Improving a two-helix minibinder against an HPt domain, one trial at a time

The target is an HPt domain-containing protein from Cyclobacteriaceae, and the sequence shown may be only one domain of it. HPt domains are known for relaying phosphoryl groups in bacterial signalling.

Target sequence: MFKYLDREKIFHFFEEEEMVSEMLGLILATNIRELKNLKSIYDSGDYERLRKTCHKSKPTMLYLGSTYLRDELEQVERNIPEKFEDLYPPFLDKIAELEAEIGDFLREISNE

The binder is an 89-residue minibinder, and the first design was this one.

Starting binder sequence: SLVEEKFKKIEDFIKEVRDSARDNPEDVDLDDLVGRLDRIINKGYELAKEENEEDEEKKKLAEKKRKRLLKIVEDFAKEMKELIKKNKQ

Here is the predicted structure of the unmutated complex.
Amino acid sequence: MFKYLDREKIFHFFEEEEMVSEMLGLILATNIRELKNLKSIYDSGDYERLRKTCHKSKPTMLYLGSTYLRDELEQVERNIPEKFEDLYPPFLDKIAELEAEIGDFLREISNE
Amino acid sequence: SLVEEKFKKIEDFIKEVRDSARDNPEDVDLDDLVGRLDRIINKGYELAKEENEEDEEKKKLAEKKRKRLLKIVEDFAKEMKELIKKNKQ
């Protein structure tokens, strides 16, 4: 059903539905927003900040159960600055899909 | 212990939220972040008490962990208010 979000693995980190809901809300408000803003950091020329932001976001992908996105983020990180502009747009598209999946999941658990 | 493990997971997640918020203070809805963190901490405390209903020492440990983490979130909120004010200069 989901491409990136893993329903079972997100409960490995927090066992209770309310905690998971709050965790996902925080991930949307912090990490997902940061990942959507990487181009702005790249354009500023602050490549060390860009690498740091990519690096620290990899655990979030694992909390969500997406080793695929964690690995793709690592490829983006390792290719700063030379290939960032080639690698980032398709990664950003997948982050938008992940954001939608998180939203769908949050709606599901609030209706239960 | 399972109480310590539970609160370590919560603390680690709080640290990640703090790091992200510090790096992007202009994007932060601080009241929302603090509220969500407080609810996570308090729910973790309720679960720890339920899981250890007959163990007074583990319930006291959970209460101590809860108070410490709420203090960390309170200090984070004060720090963020200063960062947000400074960035508006």

The site on the target is mostly helical, with a loop at one edge. Its greasy centre includes target residues F14, M19, M23, L26 and I27, with Y63 nearby. Around it lie acidic residues E15, E16, E18, E22 and E34, and basic residues R33 and K56. The binder met this surface with two helices and the loop between them. Binder I10, F13 and V17 on helix 1, and L33, L37 and I40 on helix 2, covered the greasy part, while binder R36 and R39 formed salt bridges with target E22.

All structures and outcomes here are computed, not measured, so whether any of these designs really binds is unknown. Each mutant was compared with the current lead, the best design so far.

Trial 1. The mutation was K43R, on binder helix 2. The mutant was predicted to bind about as tightly as the current lead, which stayed unchanged. K43 had lain against target E16 and M19. R43 kept both, touched target E18 and formed salt bridges with E16 and E18, while binder I40 lost M19. Both side chains are long and positively charged, which may be why the swap mattered so little.

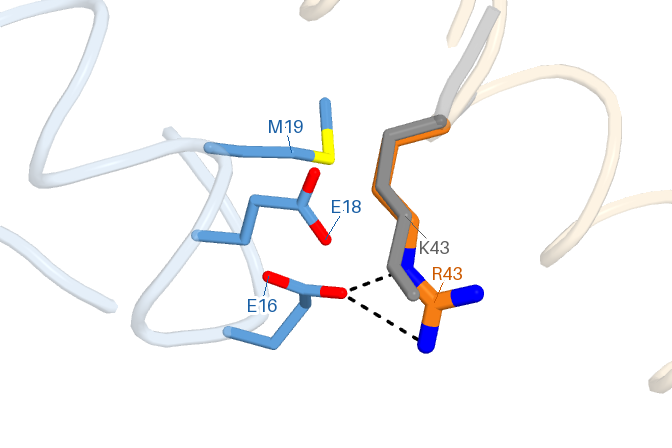
Close-up of K43R, with the old side chain in gray, the new one in orange and target residues E16, E18 and M19 in blue. These views use one predicted model apiece and draw its polar contacts as dashes; the description keeps to bonds found in a majority of the models.

Trial 2. The mutations were E16D/V28A, on binder helix 1 and in the loop. Predicted binding was essentially level, and the current lead was kept. E16 had hydrogen-bonded to target Y63 and rested against it, and the shorter D16 did the same. Residue 28 only grazed target R33 before and after. With charge and contacts both preserved, little change is unsurprising.

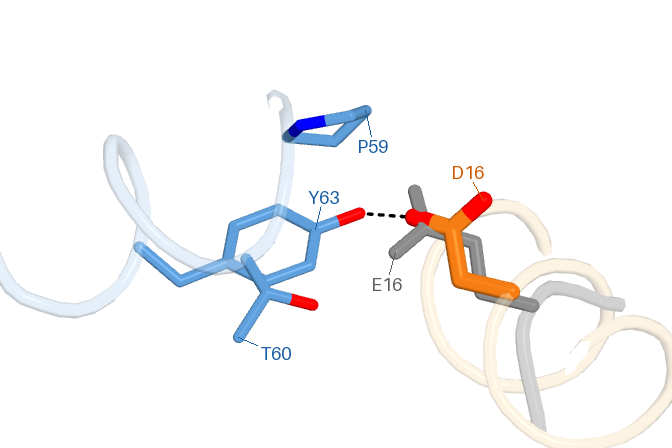
Close-up of E16D on the binder, near target residues P59, T60 and Y63.

Trial 3. The mutation was K43S, at the helix 2 position seen in trial 1. This mutant was predicted to bind more weakly, so it was dropped. S43 still touched target M19 but no longer reached E16, and binder I40 lost F14 and M19. Binder E50 also came close to target E16, a pairing of like charges. Serine is short and uncharged, so it probably suits this acidic edge less well than lysine or arginine.

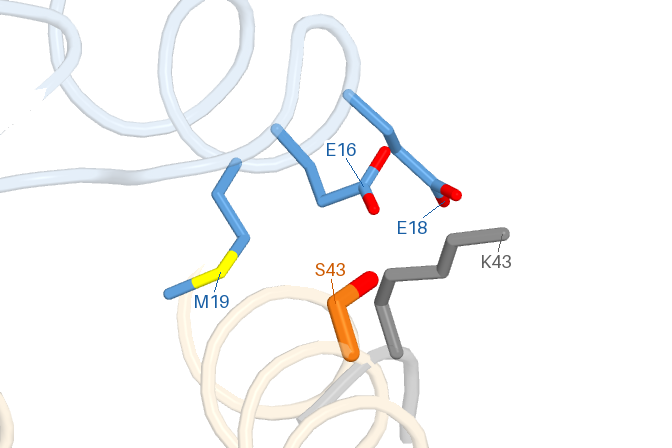
Close-up of K43S on the binder, near target residues E16, E18 and M19.

Trial 4. The mutations were I10Y/V17E, both on binder helix 1. The pair was predicted to weaken binding, and the current lead stood. Y10 kept I10's contacts with target F14 and M19. E17 still touched L26, as V17 had, and added a hydrogen bond to T30. Elsewhere, binder S20 lost T30, R36 lost G25 and I40 lost M19. A charged side chain against greasy L26 may be costly, but the two mutations were not separated.

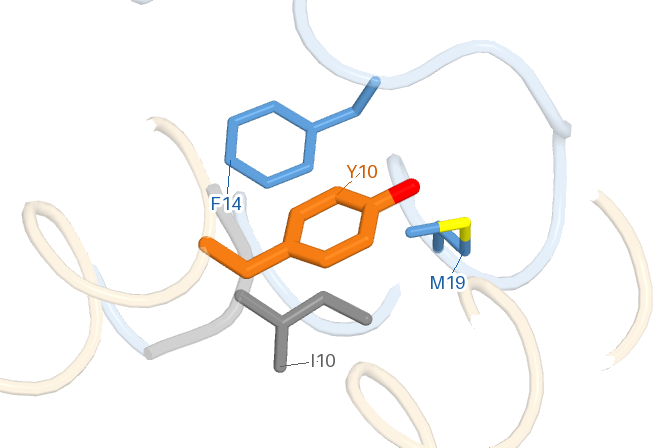
Close-up of I10Y on the binder, near target residues F14 and M19.

Trial 5. The mutation was L47F, towards the far end of binder helix 2. The mutant ranked worse than the current lead and was not carried forward. L47 had packed against target E16, and F47 covered both E15 and E16. More contact did not bring stronger predicted binding, and the contacts do not explain why.

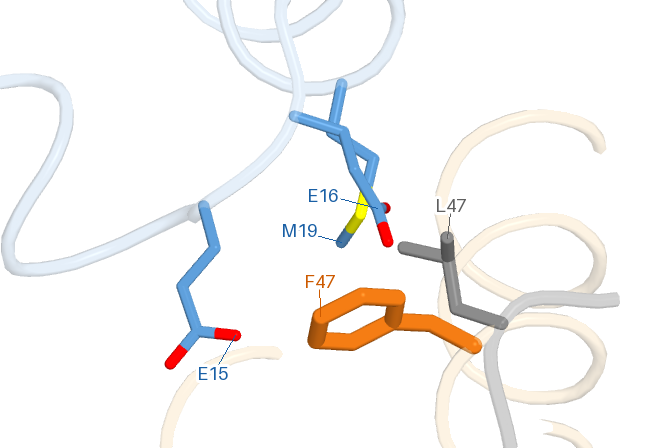
Close-up of L47F on the binder, near target residues E15, E16 and M19.

Trial 6. The mutation was E16N, in the middle of binder helix 1. It was predicted to strengthen binding, and the mutant became the current lead. E16 had hydrogen-bonded to target Y63. N16 still lay against Y63, but its hydrogen bonds now went to the backbone of K56 and to T60. Aspartate, tried here alongside V28A, had kept the charge and the old contacts without a gain, so a neutral, polar side chain may be what helps.

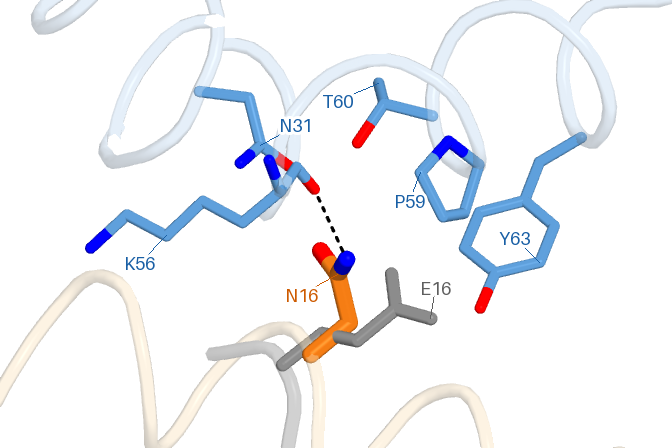
Close-up of E16N on the binder, near target residues N31, K56, P59, T60 and Y63.

Trial 7. The mutations were K9Q/I40F, on binder helices 1 and 2, added to E16N. Predicted binding was stronger, and this mutant became the current lead. K9 had hydrogen-bonded to the backbone of target H12 and packed on F13, whereas Q9 packed on F14. F40 kept I40's contacts with F14, M19 and E22. Nearby, binder V17 gained T30, while D23 lost a salt bridge with K52. The larger aromatic ring may fill the greasy site better, but the gain belongs to the pair.

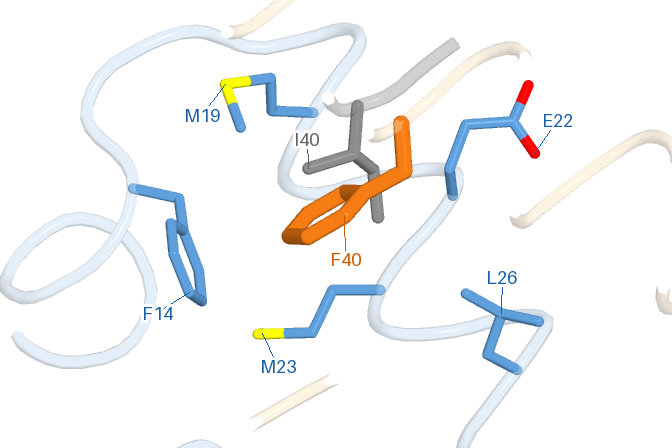
Close-up of I40F on the binder, near target residues F14, M19, E22, M23 and L26.

Trial 8. The mutations were S20Y/E26W, at the end of binder helix 1 and in the loop. Together they were predicted to diminish binding greatly, and the current lead was retained. S20 had hydrogen-bonded to the backbone of target T30 and to E34; Y20 touched both residues without those bonds. E26 had bonded to R33 through its own backbone, and W26 held no steady contact. Tyrosine's bulk may fit poorly where serine sat, although W26 could share the blame.

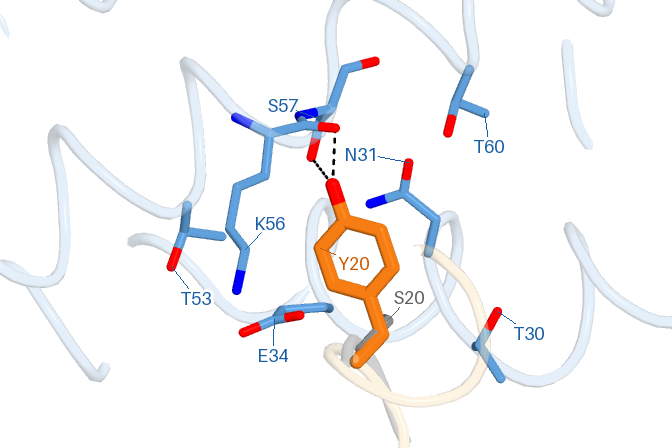
Close-up of S20Y on the binder, near target residues T30, N31, E34, T53, K56, S57 and T60.

Trial 9. The mutations were F13M/D23L, both on binder helix 1. The double mutant was predicted to bind more weakly and was set aside. Binder F13 had packed on target F14, M23, L26, I27 and Y63, but M13 lost F14 and Y63. D23 had paired with K56 in a salt bridge, which L23 exchanged for packing on R49, K52 and T53. Losing an aromatic ring and a negative charge could each hurt, and this trial cannot divide the cost.

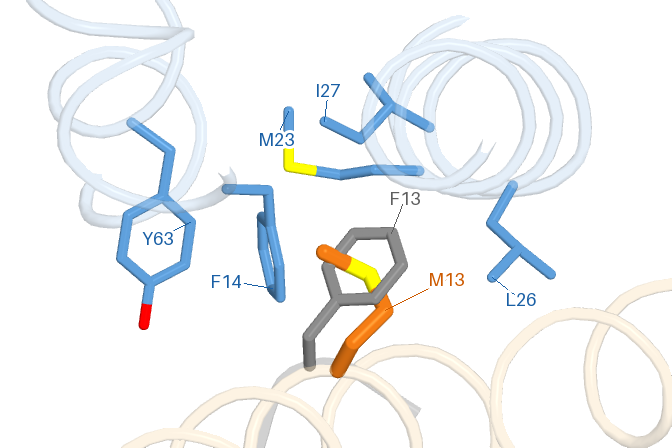
Close-up of F13M on the binder, near target residues F14, M23, L26, I27 and Y63.

Trial 10. The mutations were V28N/R36F, in the binder loop and on helix 2. Predicted binding was far weaker, leaving the current lead in place. R36 had packed on target E22, G25 and L26 and formed a salt bridge with E22, while V28 had hardly met R33. The model could not settle on a reliable placement for this mutant, so its new contacts cannot be read. Losing the positive charge opposite E22 is a plausible cause, but not an isolated one.

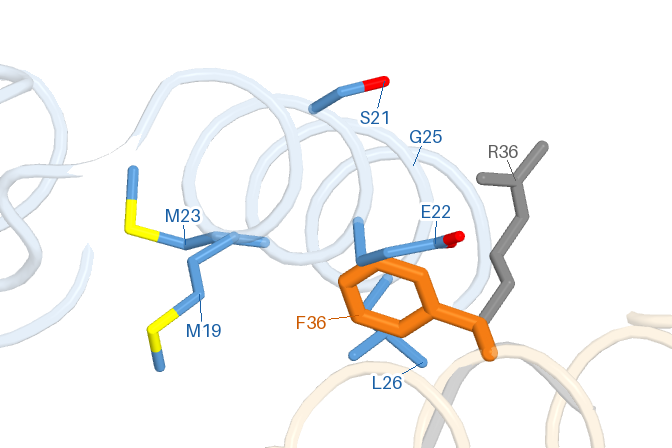
Close-up of R36F laid onto the earlier design's pose, near target residues M19, S21, E22, M23, G25 and L26.

Trial 11. The mutations were F13I/F40M, one on each binder helix. This mutant ranked worse, and the current lead did not change. I13 kept target F14 and M23 but lost L26, I27 and Y63. M40 kept F14 and E22, and exchanged M19 for M23. Binder N16 and S20 also lost their hydrogen bonds to the backbones of K56 and T30. Removing two aromatic rings from a greasy site probably left it less well filled, with the shares unknown.

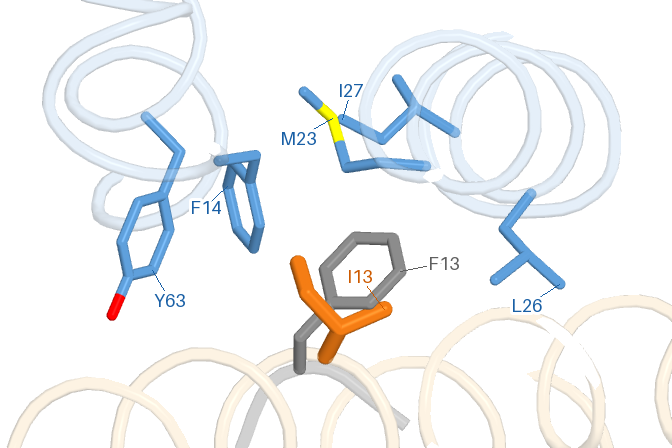
Close-up of F13I on the binder, near target residues F14, M23, L26, I27 and Y63.

Trial 12. The mutation was K43R again, now on the improved background. It made almost no difference to predicted binding, and K43 was kept. K43 already touched target E16, E18 and M19, with a salt bridge to E18; R43 added one to E16. As before, keeping a long, positive side chain seems to matter more than which one it is.

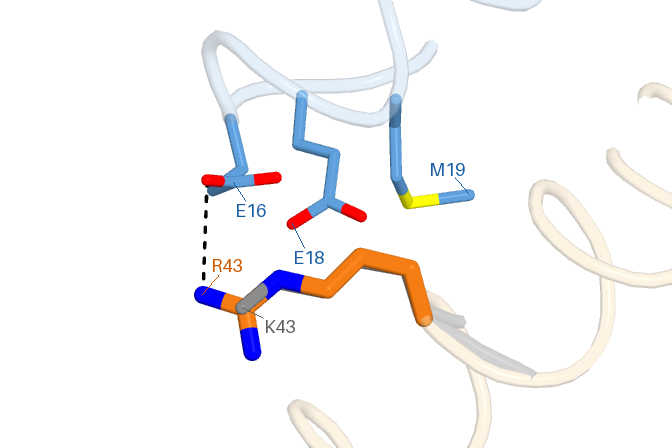
Close-up of K43R in the later background, near target residues E16, E18 and M19.

Trial 13. The mutation was G44L, on binder helix 2. It was predicted to weaken binding severely, so glycine stayed. G44 had scarcely met target M19, whereas L44 packed on it. Yet binder Q9 lost F14, I10 lost M19 and E26 lost its backbone hydrogen bond to R33. The added bulk probably disturbed the fit of its neighbours.

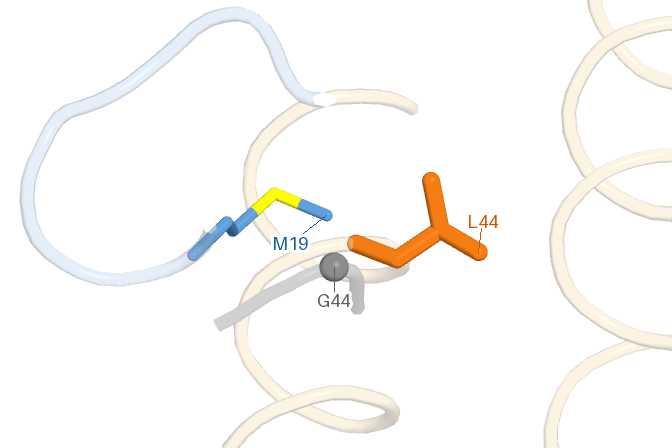
Close-up of G44L on the binder, near target residue M19.

Trial 14. The mutation was L33K, near the start of binder helix 2. The mutant was predicted to bind much more weakly, and the current lead held. L33 had packed on target L26 and T30, while K33 kept only T30. Binder F13 lost F14, and V17 and S20 lost their contacts with T30. A positive charge is likely a poor replacement for a greasy side chain beside L26.

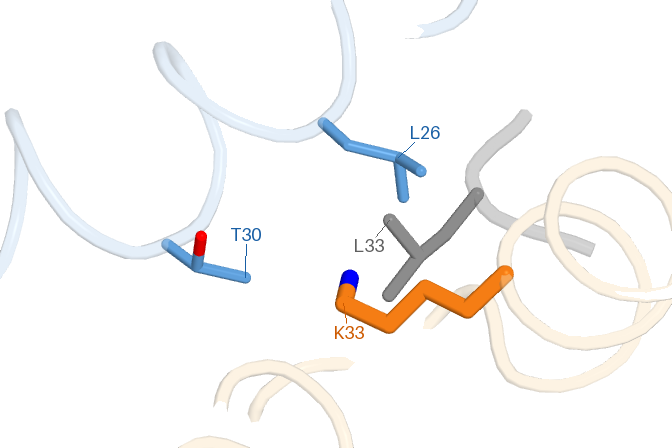
Close-up of L33K on the binder, near target residues L26 and T30.

Trial 15. The mutations were D27Y/G44Q, in the binder loop and on helix 2. The pair ranked far worse and was discarded. Y27 packed on target R33, which D27 had only brushed, and Q44 made no steady contact. Binder E26 lost its backbone hydrogen bond to R33, and R36 lost its salt bridge with E22. Bulk at position 44 may again be to blame, but D27Y cannot be cleared.

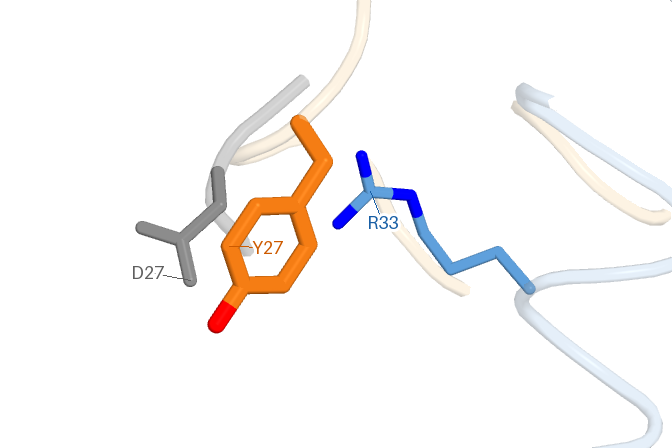
Close-up of D27Y on the binder, near target residue R33.

Trial 16. The mutations were V17W/S20T, both on binder helix 1. Predicted binding was nearly unchanged, so neither was adopted. W17 kept V17's packing on target L26 and T30 and added hydrogen bonds to T30 and the backbone of L26. T20 gave up S20's hydrogen bonds to E34 and the T30 backbone but gained one to N31. Gains and losses may roughly have cancelled.

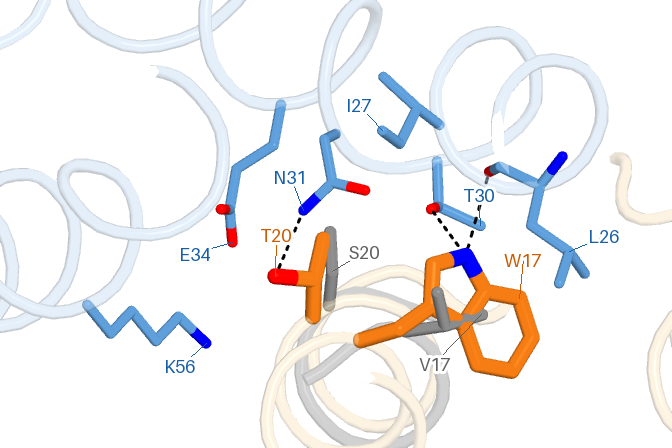
Close-up of V17W and S20T on the binder, near target residues L26, I27, T30, N31, E34 and K56.

The best design was therefore the mutant from trial 7, carrying K9Q, E16N and I40F. It was predicted to bind far more tightly than the starting design, with a confidently modelled interface.

Final binder sequence: SLVEEKFKQIEDFIKNVRDSARDNPEDVDLDDLVGRLDRFINKGYELAKEENEEDEEKKKLAEKKRKRLLKIVEDFAKEMKELIKKNKQ

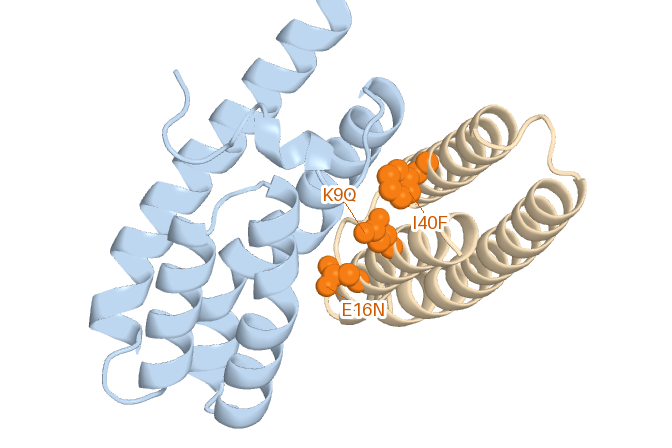
The whole final complex, with the target in pale blue, the binder in pale orange and the side chains that differ from the start as orange spheres.

What does this target want from a binder? The predictions favor a greasy core facing target F14, M19, M23, L26 and I27. Binder L33 should stay greasy, since lysine alone was very costly there. Phenylalanine looks best at binder positions 13 and 40, though every test of either came with a second mutation. At position 17, valine served well and tryptophan was tolerated beside S20T; glutamate is a doubtful choice.

Around that core, polarity and charge should match the target. Position 16 favors neutral asparagine over glutamate. Position 43 wants a long, positive side chain near target E16 and E18, not serine. R36, facing E22, and D23, facing K56, appear worth keeping, though neither was tested alone. At position 20, serine or threonine looks safer than tyrosine.

Avoid bulk at G44, where leucine alone was very harmful, and keep leucine rather than phenylalanine at position 47. Above all, an added contact is not in itself a gain: L47F and G44L both touched more of the target at the mutated position, and both were predicted to bind more weakly.